# Nanobody variants against a helix-turn-helix transcriptional regulator

The target was a helix-turn-helix transcriptional regulator from the Terrabacteria group, possibly a single domain of the protein. Its binding site comprised helical surfaces rich in polar and basic side chains, neighbouring strands, and a loop bearing valine and proline.

Target sequence: MLDLLANKWSALAIGALEDGPQRFGQLRRRLEGVSPKVLSQTLRRLEDHGMLTRTVYAEVPPRVEYELTDLGHSASVPLKDLRNWVEENVPRH

Starting nanobody (VHH) sequence: EVQLVESGGGVVQPGGSLRLSCAASGFSVDDHFLYWYRQAAGIERELIAAIDPAGATDYVDSVKGRFTISRDNSENTMYLQMNSLRAEDTGLYYCATVEYISAKTERMYWGQGTLVTVSS

Computed backbone of the complex, before any changes:
């Protein structure tokens, strides 16, 4: 669990999902620089640990959405605090 | 250019099995969402199976436990293993993928379809 939550992309994905369900493409655009494979692996690990759920809606084109579980939302609180600390204490580039 | 070519369709008896192939070119199957759709006569195409870039799969309820989507990255090919086939599985089967054209536009690419007929 800690190894998962310490991962940069895991923390950013949880942060992006705080406001509600997001589509894969929306997450890719919000997480600048992530590859589709790395993002999918990250989301799969989070799903496997009960942090989010994945839903495929049968549309054309299909809509794949990700949403935090209650556990995922509870984890977002300490990750948000860590993000705020970094933004206040580490120079940006 | 993105291309998808299905193969492996045919005539099979109820309870039988078929394996469909979707050969991809112009992109890598391991970094795209890939889909199988089917179209029965007189109805619109329906999504039946999906696989994401990390290999996670989803199925419509009517095929769960009978159909398995998979891919082989070395052959750049997606597959659909169809077991315990029923008459209602008869139709034209398409593979598909999605590309982002712009920040707001997604484009869907389709194969030409392969026919599966389940009859005695």
């Amino acid at each position: 669990m800690l190894d998962l939550l310490a991962n940069k992309w895991s923390a950013l994905a949880i942060g992006a999902l705080e406001d509600g369900p997001q589509r894969f493409g929306q997450l890719r655009r919000r997480l600048e620089g992530v590859s589709p494979k790395v993002l999918s692996q990250t989301l799969r690990r989070l799903e496997d640990h009960g942090m989010l759920t994945r839903t495929v809606y049968a549309e054309v084109p299909p809509r794949v959405e990700y949403e935090l579980t209650d556990l995922g939302h509870s984890a977002s609180v300490p990750l948000k605090d860590l993000r705020n600390w970094v933004e206040e204490n580490v120079p940006r580039h | 250019e993105v291309q998808l070519v299905e193969s492996g369709g045919g005539v099979v008896q109820p309870g039988g099995s078929l394996r469909l192939s979707c050969a991809a070119s112009g992109f890598s199957v391991d970094d795209h969402f890939l889909y199988w759709y089917r179209q029965a006569a007189g109805i619109e195409r329906e999504l039946i199976a999906a696989i994401d870039p990390a290999g996670a799969t989803d199925y419509v309820d009517s095929v769960k436990g009978r159909f398995t989507i998979s891919r082989d990255n070395s052959e750049n090919t997606m597959y659909l293993q169809m077991n315990s086939l029923r008459a209602e599985d008869t139709g034209l089967y398409y593979c598909a993928t999605v590309e982002y054209i712009s920040a707001k536009t997604e484009r869907m690419y389709w194969g030409q379809g392969t026919l599966v007929t389940v009859s005695s």

All structures, and all gains and losses in binding, were computed rather than measured. Residues were numbered sequentially along each chain, not by an antibody scheme. Each trial applied one or more swaps to the parent sequence, meaning the best design up to that point, and was compared with it.

## CDR3 beside target Arg23 and Gln26

In trial 1, with binder lysine 104 changed to phenylalanine, the complex was predicted to form more readily. Lys104 had made no persistent contact, whereas the ring lay against target Arg23 and Gln26, probably covering the nonpolar portions of their side chains. Binder Ala103 also gained contact with target Gln26, although binder Asp52 lost its salt bridge to target Arg54. The swap was carried forward.

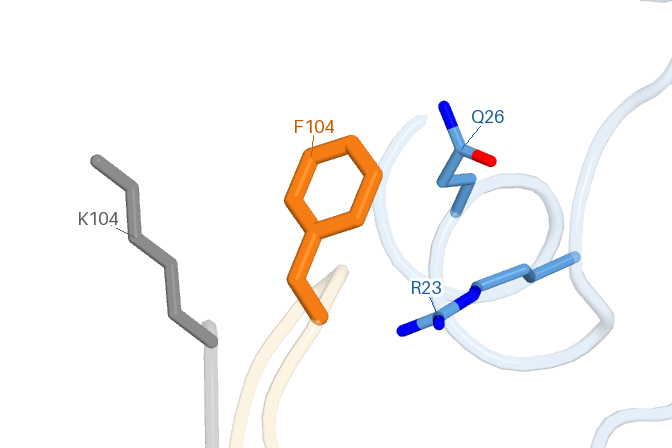
Lysine 104 to phenylalanine beside target Arg23 and Gln26, with the old binder laid onto the new pose, the old side chain gray, the new one orange and target residues blue. The close-ups each come from a single predicted structure, whose polar contacts are dashed; the text goes by what most predictions agree on, which may be fewer bonds.

## CDR2 against the target strands

In the aspartate 58 to tryptophan variant of trial 2, the modelled interaction was strengthened. Binder Asp58 had formed a salt bridge with target Arg54; the indole instead rested on target Val56, a hydrophobic pairing that may have outweighed the lost charge pair. The backbone of binder Thr57 now hydrogen-bonded to target Arg54, binder Pro53 met target Lys37, and a main-chain hydrogen bond joined binder Ala103 to target Gln26. Trp58 entered the parent sequence.

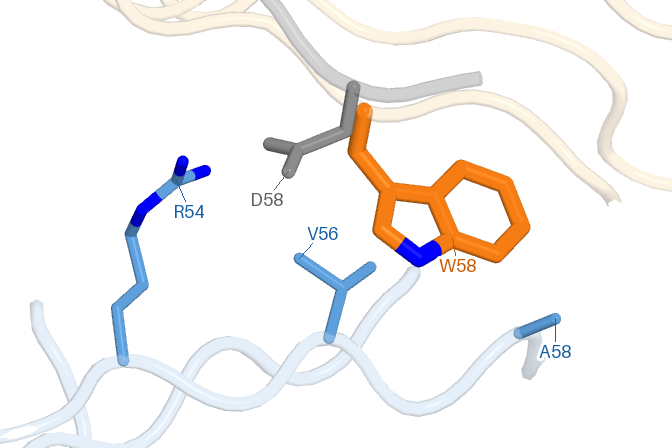
Aspartate 58 to tryptophan, with target Arg54, Val56 and Ala58.

In trial 3, tryptophan 58 to methionine made for a far worse predicted binder. Methionine still reached target Val56, and binder Ala54 gained contact with target Arg44, but the main-chain bond to target Gln26 disappeared. A flexible chain apparently could not replace the broad, rigid ring, and Trp58 was retained.

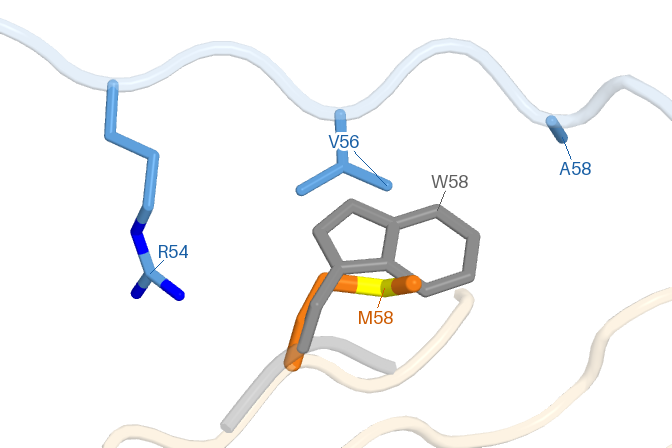
Tryptophan 58 to methionine, with target Arg54, Val56 and Ala58.

When tryptophan 58 to isoleucine was introduced in trial 4, computed binding declined sharply. Contact with target Val56 persisted, but the binder lost those from Leu47 to target Pro62, Pro53 to target Lys37 and Thr57 to target Arg54. The restored salt bridge from binder Asp52 and a new contact between binder Asp31 and target Pro36 evidently did not compensate. The swap was discarded.

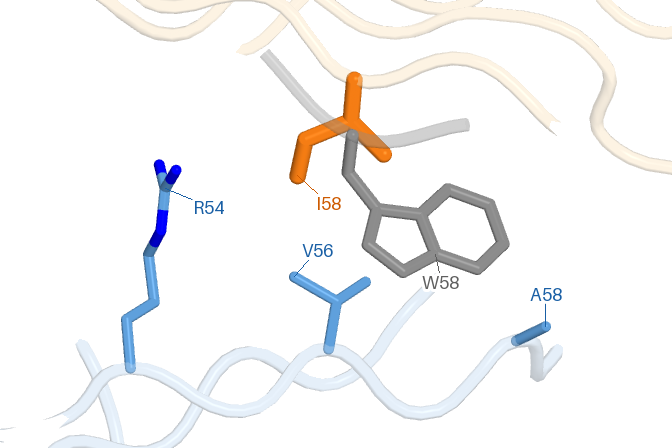
Tryptophan 58 to isoleucine, with target Arg54, Val56 and Ala58.

## The CDRs across the helices, strands and proline-rich loop

Trial 5 combined alanine 103 to proline with methionine 108 to valine, both in CDR3, and predicted affinity decreased greatly. Proline stayed against target Gln26 and Arg29 but lost the main-chain bond, perhaps because it restricts the backbone and has no amide hydrogen. Met108 had spanned target Val60, Pro61 and Pro62, whereas valine reached only Pro61. This trial alone could not apportion the loss, and neither swap was kept.

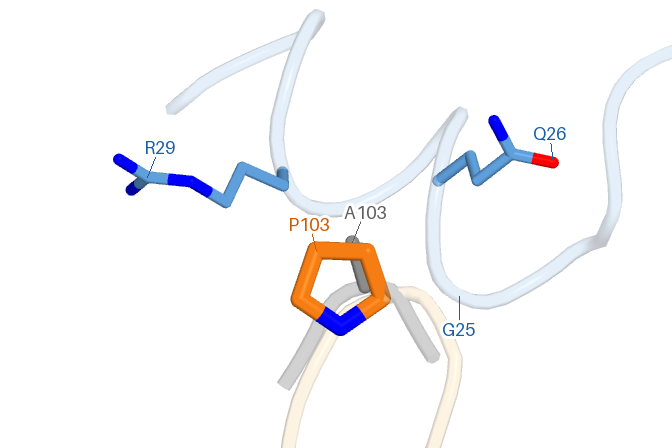
Alanine 103 to proline, with target Gly25, Gln26 and Arg29.

With serine 102 changed to aspartate and phenylalanine 104 to leucine in trial 6, the complex was expected to form less readily. Binder position 102 only grazed target Arg29 in either form. Leucine kept contact with target Gln26 but not Arg23, and the main-chain bond from binder Ala103 was lost. Removal of the ring was a plausible cause, though not an isolated one. The parent sequence stood.

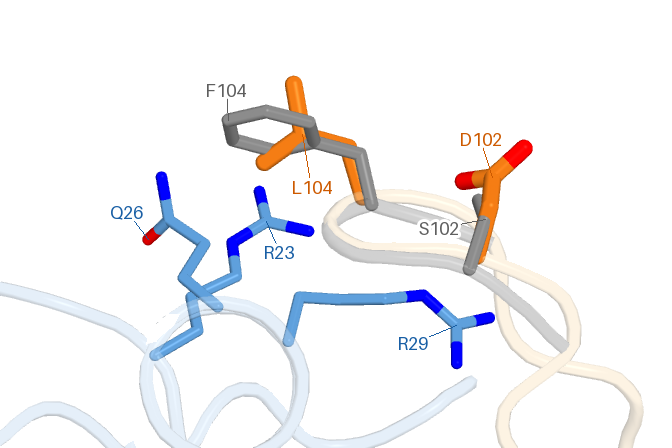
Phenylalanine 104 to leucine and serine 102 to aspartate, with target Arg23, Gln26 and Arg29.

In the tryptophan 58 to serine variant of trial 7, the computed interaction was greatly weakened. Serine, probably too short to reach target Val56, made no lasting contact. Binder Pro53 also parted from target Lys37, and the main-chain bond to target Gln26 was absent. Serine was not adopted.

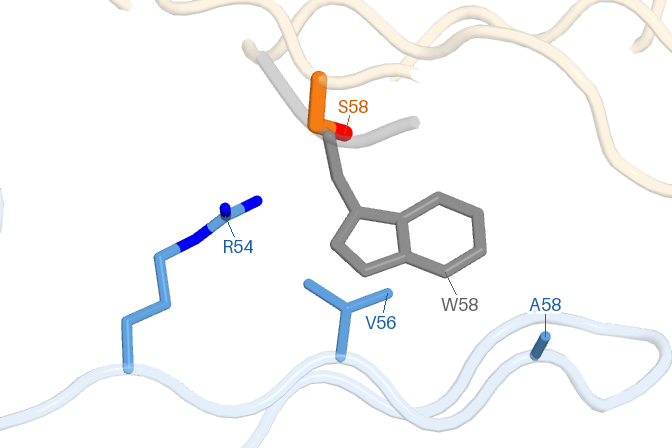
Tryptophan 58 to serine, with target Arg54, Val56 and Ala58.

In trial 8, methionine 108 to valine alone made for a worse predicted binder. The shorter, branched side chain gave up target Val60 and Pro62, and binder Glu106 no longer lay against target Pro61. Methionine's reach seemed to suit this hydrophobic loop, and it was retained. The decline was milder than in trial 5, suggesting that binder Pro103 had added a penalty there.

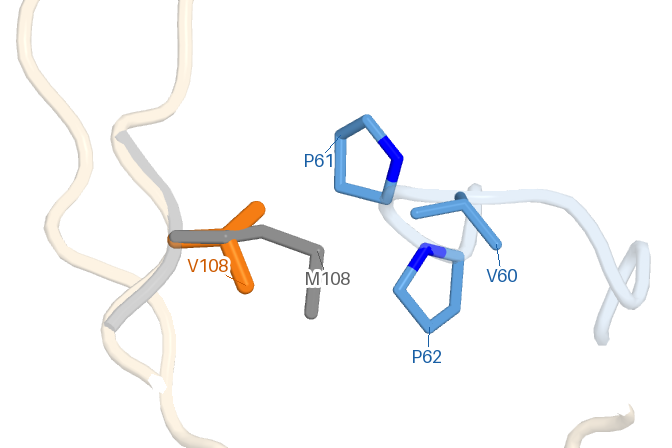
Methionine 108 to valine, with target Val60, Pro61 and Pro62.

When tryptophan 58 to threonine and serine 102 to glycine were introduced in trial 9, modelled binding declined steeply. Threonine touched target Val56 and hydrogen-bonded to target Arg54, while glycine, like serine, merely brushed target Gly25 and Arg29. The main-chain bond to target Gln26 was again lost. The result resembled the earlier Trp58 replacements, although glycine may have contributed. Both swaps were dropped.

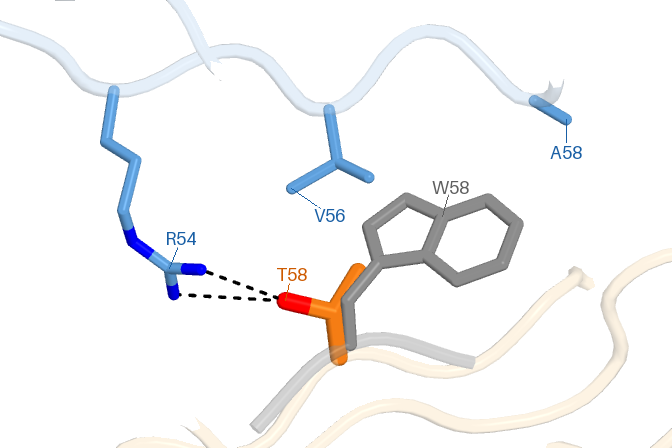
Tryptophan 58 to threonine, with target Arg54, Val56 and Ala58.

Trial 10 paired alanine 103 to proline with phenylalanine 104 to aspartate, and the variant's expected affinity decreased greatly. Proline retained only its contact with target Arg29. Aspartate scarcely reached target Gln26 and formed no salt bridge with target Arg23, so a nearby positive charge apparently did not ensure a partner for an acid. The parent sequence was unchanged.

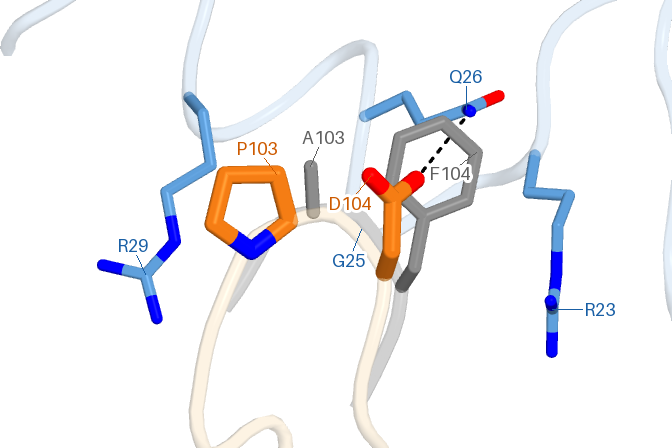
Alanine 103 to proline and phenylalanine 104 to aspartate, with target Arg23, Gly25, Gln26 and Arg29.

With phenylalanine 33 changed to methionine and alanine 103 to proline in trial 11, the complex was predicted to form far less readily. Binder Phe33, in CDR1, had rested against the hydrophobic target residues Phe24 and Val64. The variant could not be placed reliably on the target, so its contacts offered no explanation. Neither swap was kept.

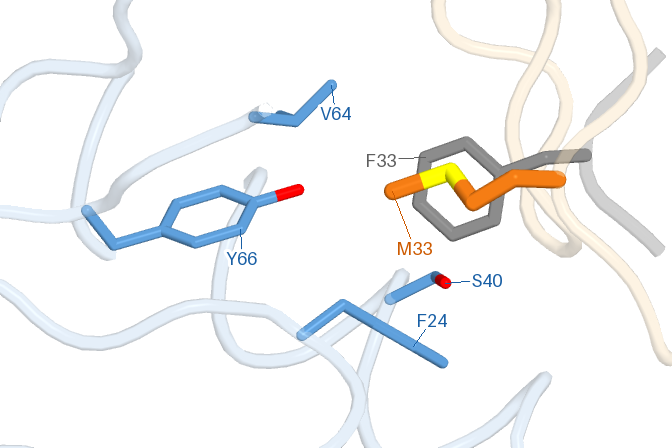
Phenylalanine 33 to methionine, with target Phe24, Ser40, Val64 and Tyr66.

In the tryptophan 58 to glutamine variant of trial 12, the modelled interaction was much weakened. Glutamine still met target Val56, but the main-chain bond to target Gln26 was lost. The smaller, polar side chain presumably covered the strand less effectively than the indole, which was retained.

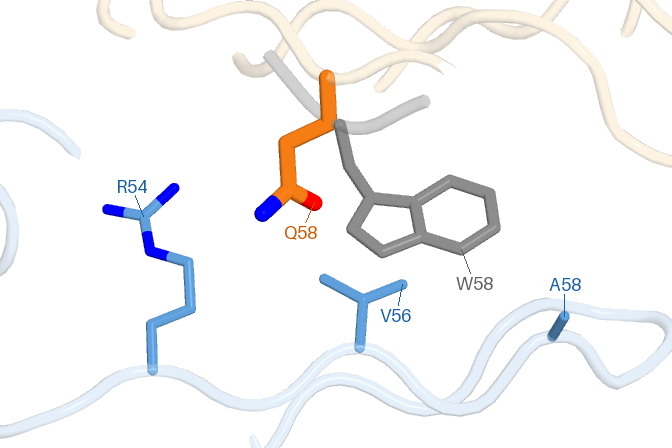
Tryptophan 58 to glutamine, with target Arg54, Val56 and Ala58.

## The CDR2 turn and the surface around target Phe24

In trial 13, glycine 55 to aspartate together with tyrosine 100 to phenylalanine made for a better predicted binder. Gly55 had only skimmed target Arg44, whereas Asp55 hydrogen-bonded to it through the backbone; its negative charge may also have suited this basic surface. In CDR3, Phe100 kept the tyrosine's contact with target Phe24 but not Gly25.

Elsewhere, binder Ala54 gained packing and a backbone hydrogen bond with target Arg44, and binder Trp58 extended to target Ala58, while binder Phe33 left target Val64. Neither swap was tested alone, so the gain belonged to the pair, and both were carried forward.

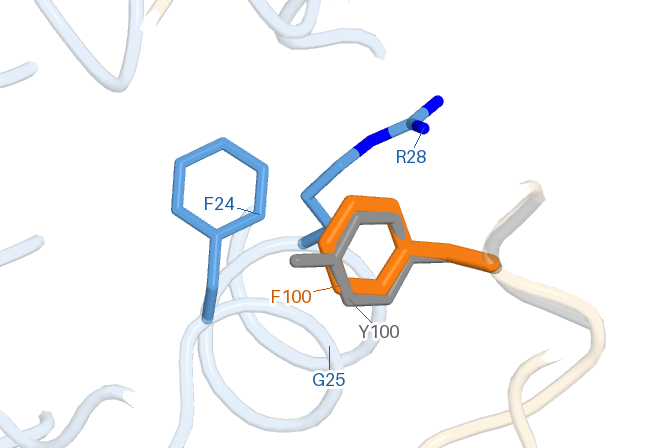
Tyrosine 100 to phenylalanine, with target Phe24, Gly25 and Arg28.

When alanine 54 to isoleucine and phenylalanine 104 to aspartate were introduced in trial 14, computed binding declined sharply. Isoleucine remained against target Ser40, Gln41 and Arg44 but lacked alanine's backbone bond to Arg44. Aspartate gave up the ring's contacts with target Arg23 and Gln26, and binder Ala103 also lost its hold on Gln26. Either change could have been responsible, and both were discarded.

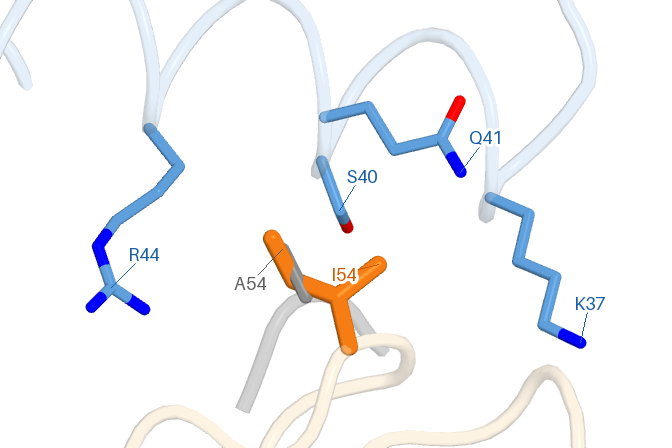
Alanine 54 to isoleucine, with target Lys37, Ser40, Gln41 and Arg44.

In trial 15, the tryptophan 58 to leucine variant's predicted affinity decreased greatly. Leucine touched target Val56 but not Ala58. Binder Ala54 lost its packing against target Arg44, and the main-chain bond to target Gln26 disappeared. Hydrophobicity alone again seemed insufficient, and Trp58 stayed.

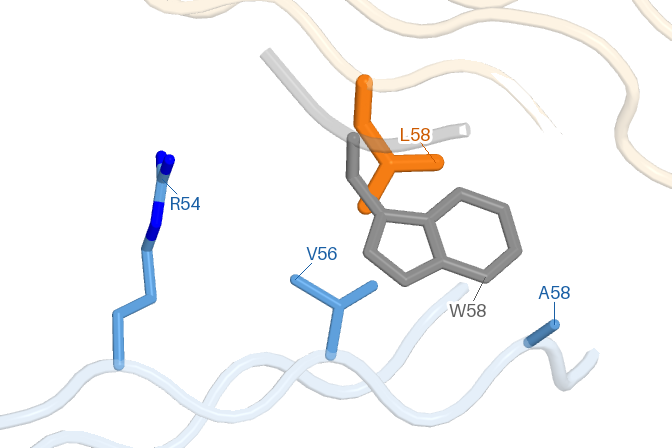
Tryptophan 58 to leucine, with target Arg54, Val56 and Ala58.

With alanine 54 changed to histidine and threonine 57 to glutamine in trial 16, the complex was expected to form far less readily. Gln57 preserved the backbone bond to target Arg54. His54 stayed against target Ser40, Gln41 and Arg44 but, like isoleucine, lost the hydrogen bond to Arg44. Binder Pro53 left target Lys37, and the main-chain bond to target Gln26 was lost. Added bulk may have displaced the turn, although the swaps were not separated. Neither was kept.

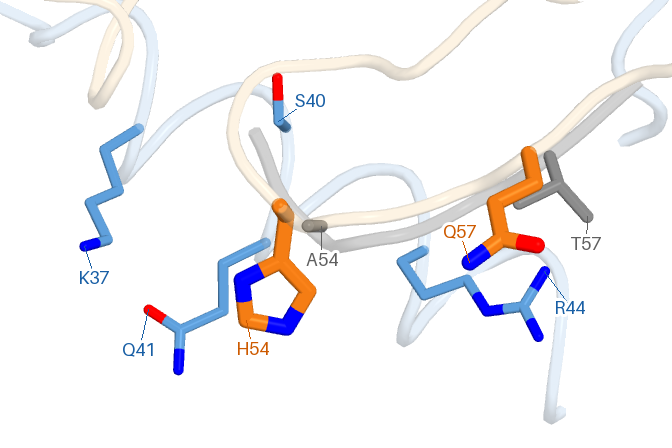
Alanine 54 to histidine and threonine 57 to glutamine, with target Lys37, Ser40, Gln41 and Arg44.

## The whole interface

The best design was that of trial 13, which differed from the start by Asp55, Trp58, Phe100 and Phe104. It ranked far above the starting nanobody, and its interface was predicted with confidence.

Final sequence: EVQLVESGGGVVQPGGSLRLSCAASGFSVDDHFLYWYRQAAGIERELIAAIDPADATWYVDSVKGRFTISRDNSENTMYLQMNSLRAEDTGLYYCATVEFISAFTERMYWGQGTLVTVSS

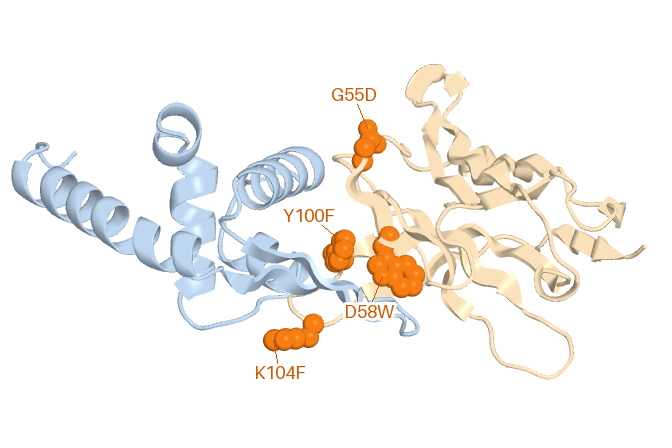
The final complex, with the target pale blue, the binder pale orange and side chains differing from the start as orange spheres.

The predictions most clearly favored tryptophan at binder position 58, over target Val56 and Ala58; smaller residues fared worse whether polar or hydrophobic. They also favored an aromatic ring at 104 against target Arg23 and Gln26, and the long methionine at 108 across the target's proline-rich loop. Alanines at 54 and 103 appeared to suit backbone hydrogen bonding to target Arg44 and Gln26, while binder Asp55 and Phe100 were supported only as a pair.

Binder framework residues Tyr37, Leu47 and Trp110, together with Tyr35, lined the same target loop, and binder Asp30 and Glu106 formed salt bridges with target Lys37 and Arg23, but none was varied. The predictions argued against replacing Trp58 or shortening Met108 to valine and, on the weaker evidence of combined swaps, against bulk at 54, proline at 103, and leucine or aspartate at 104.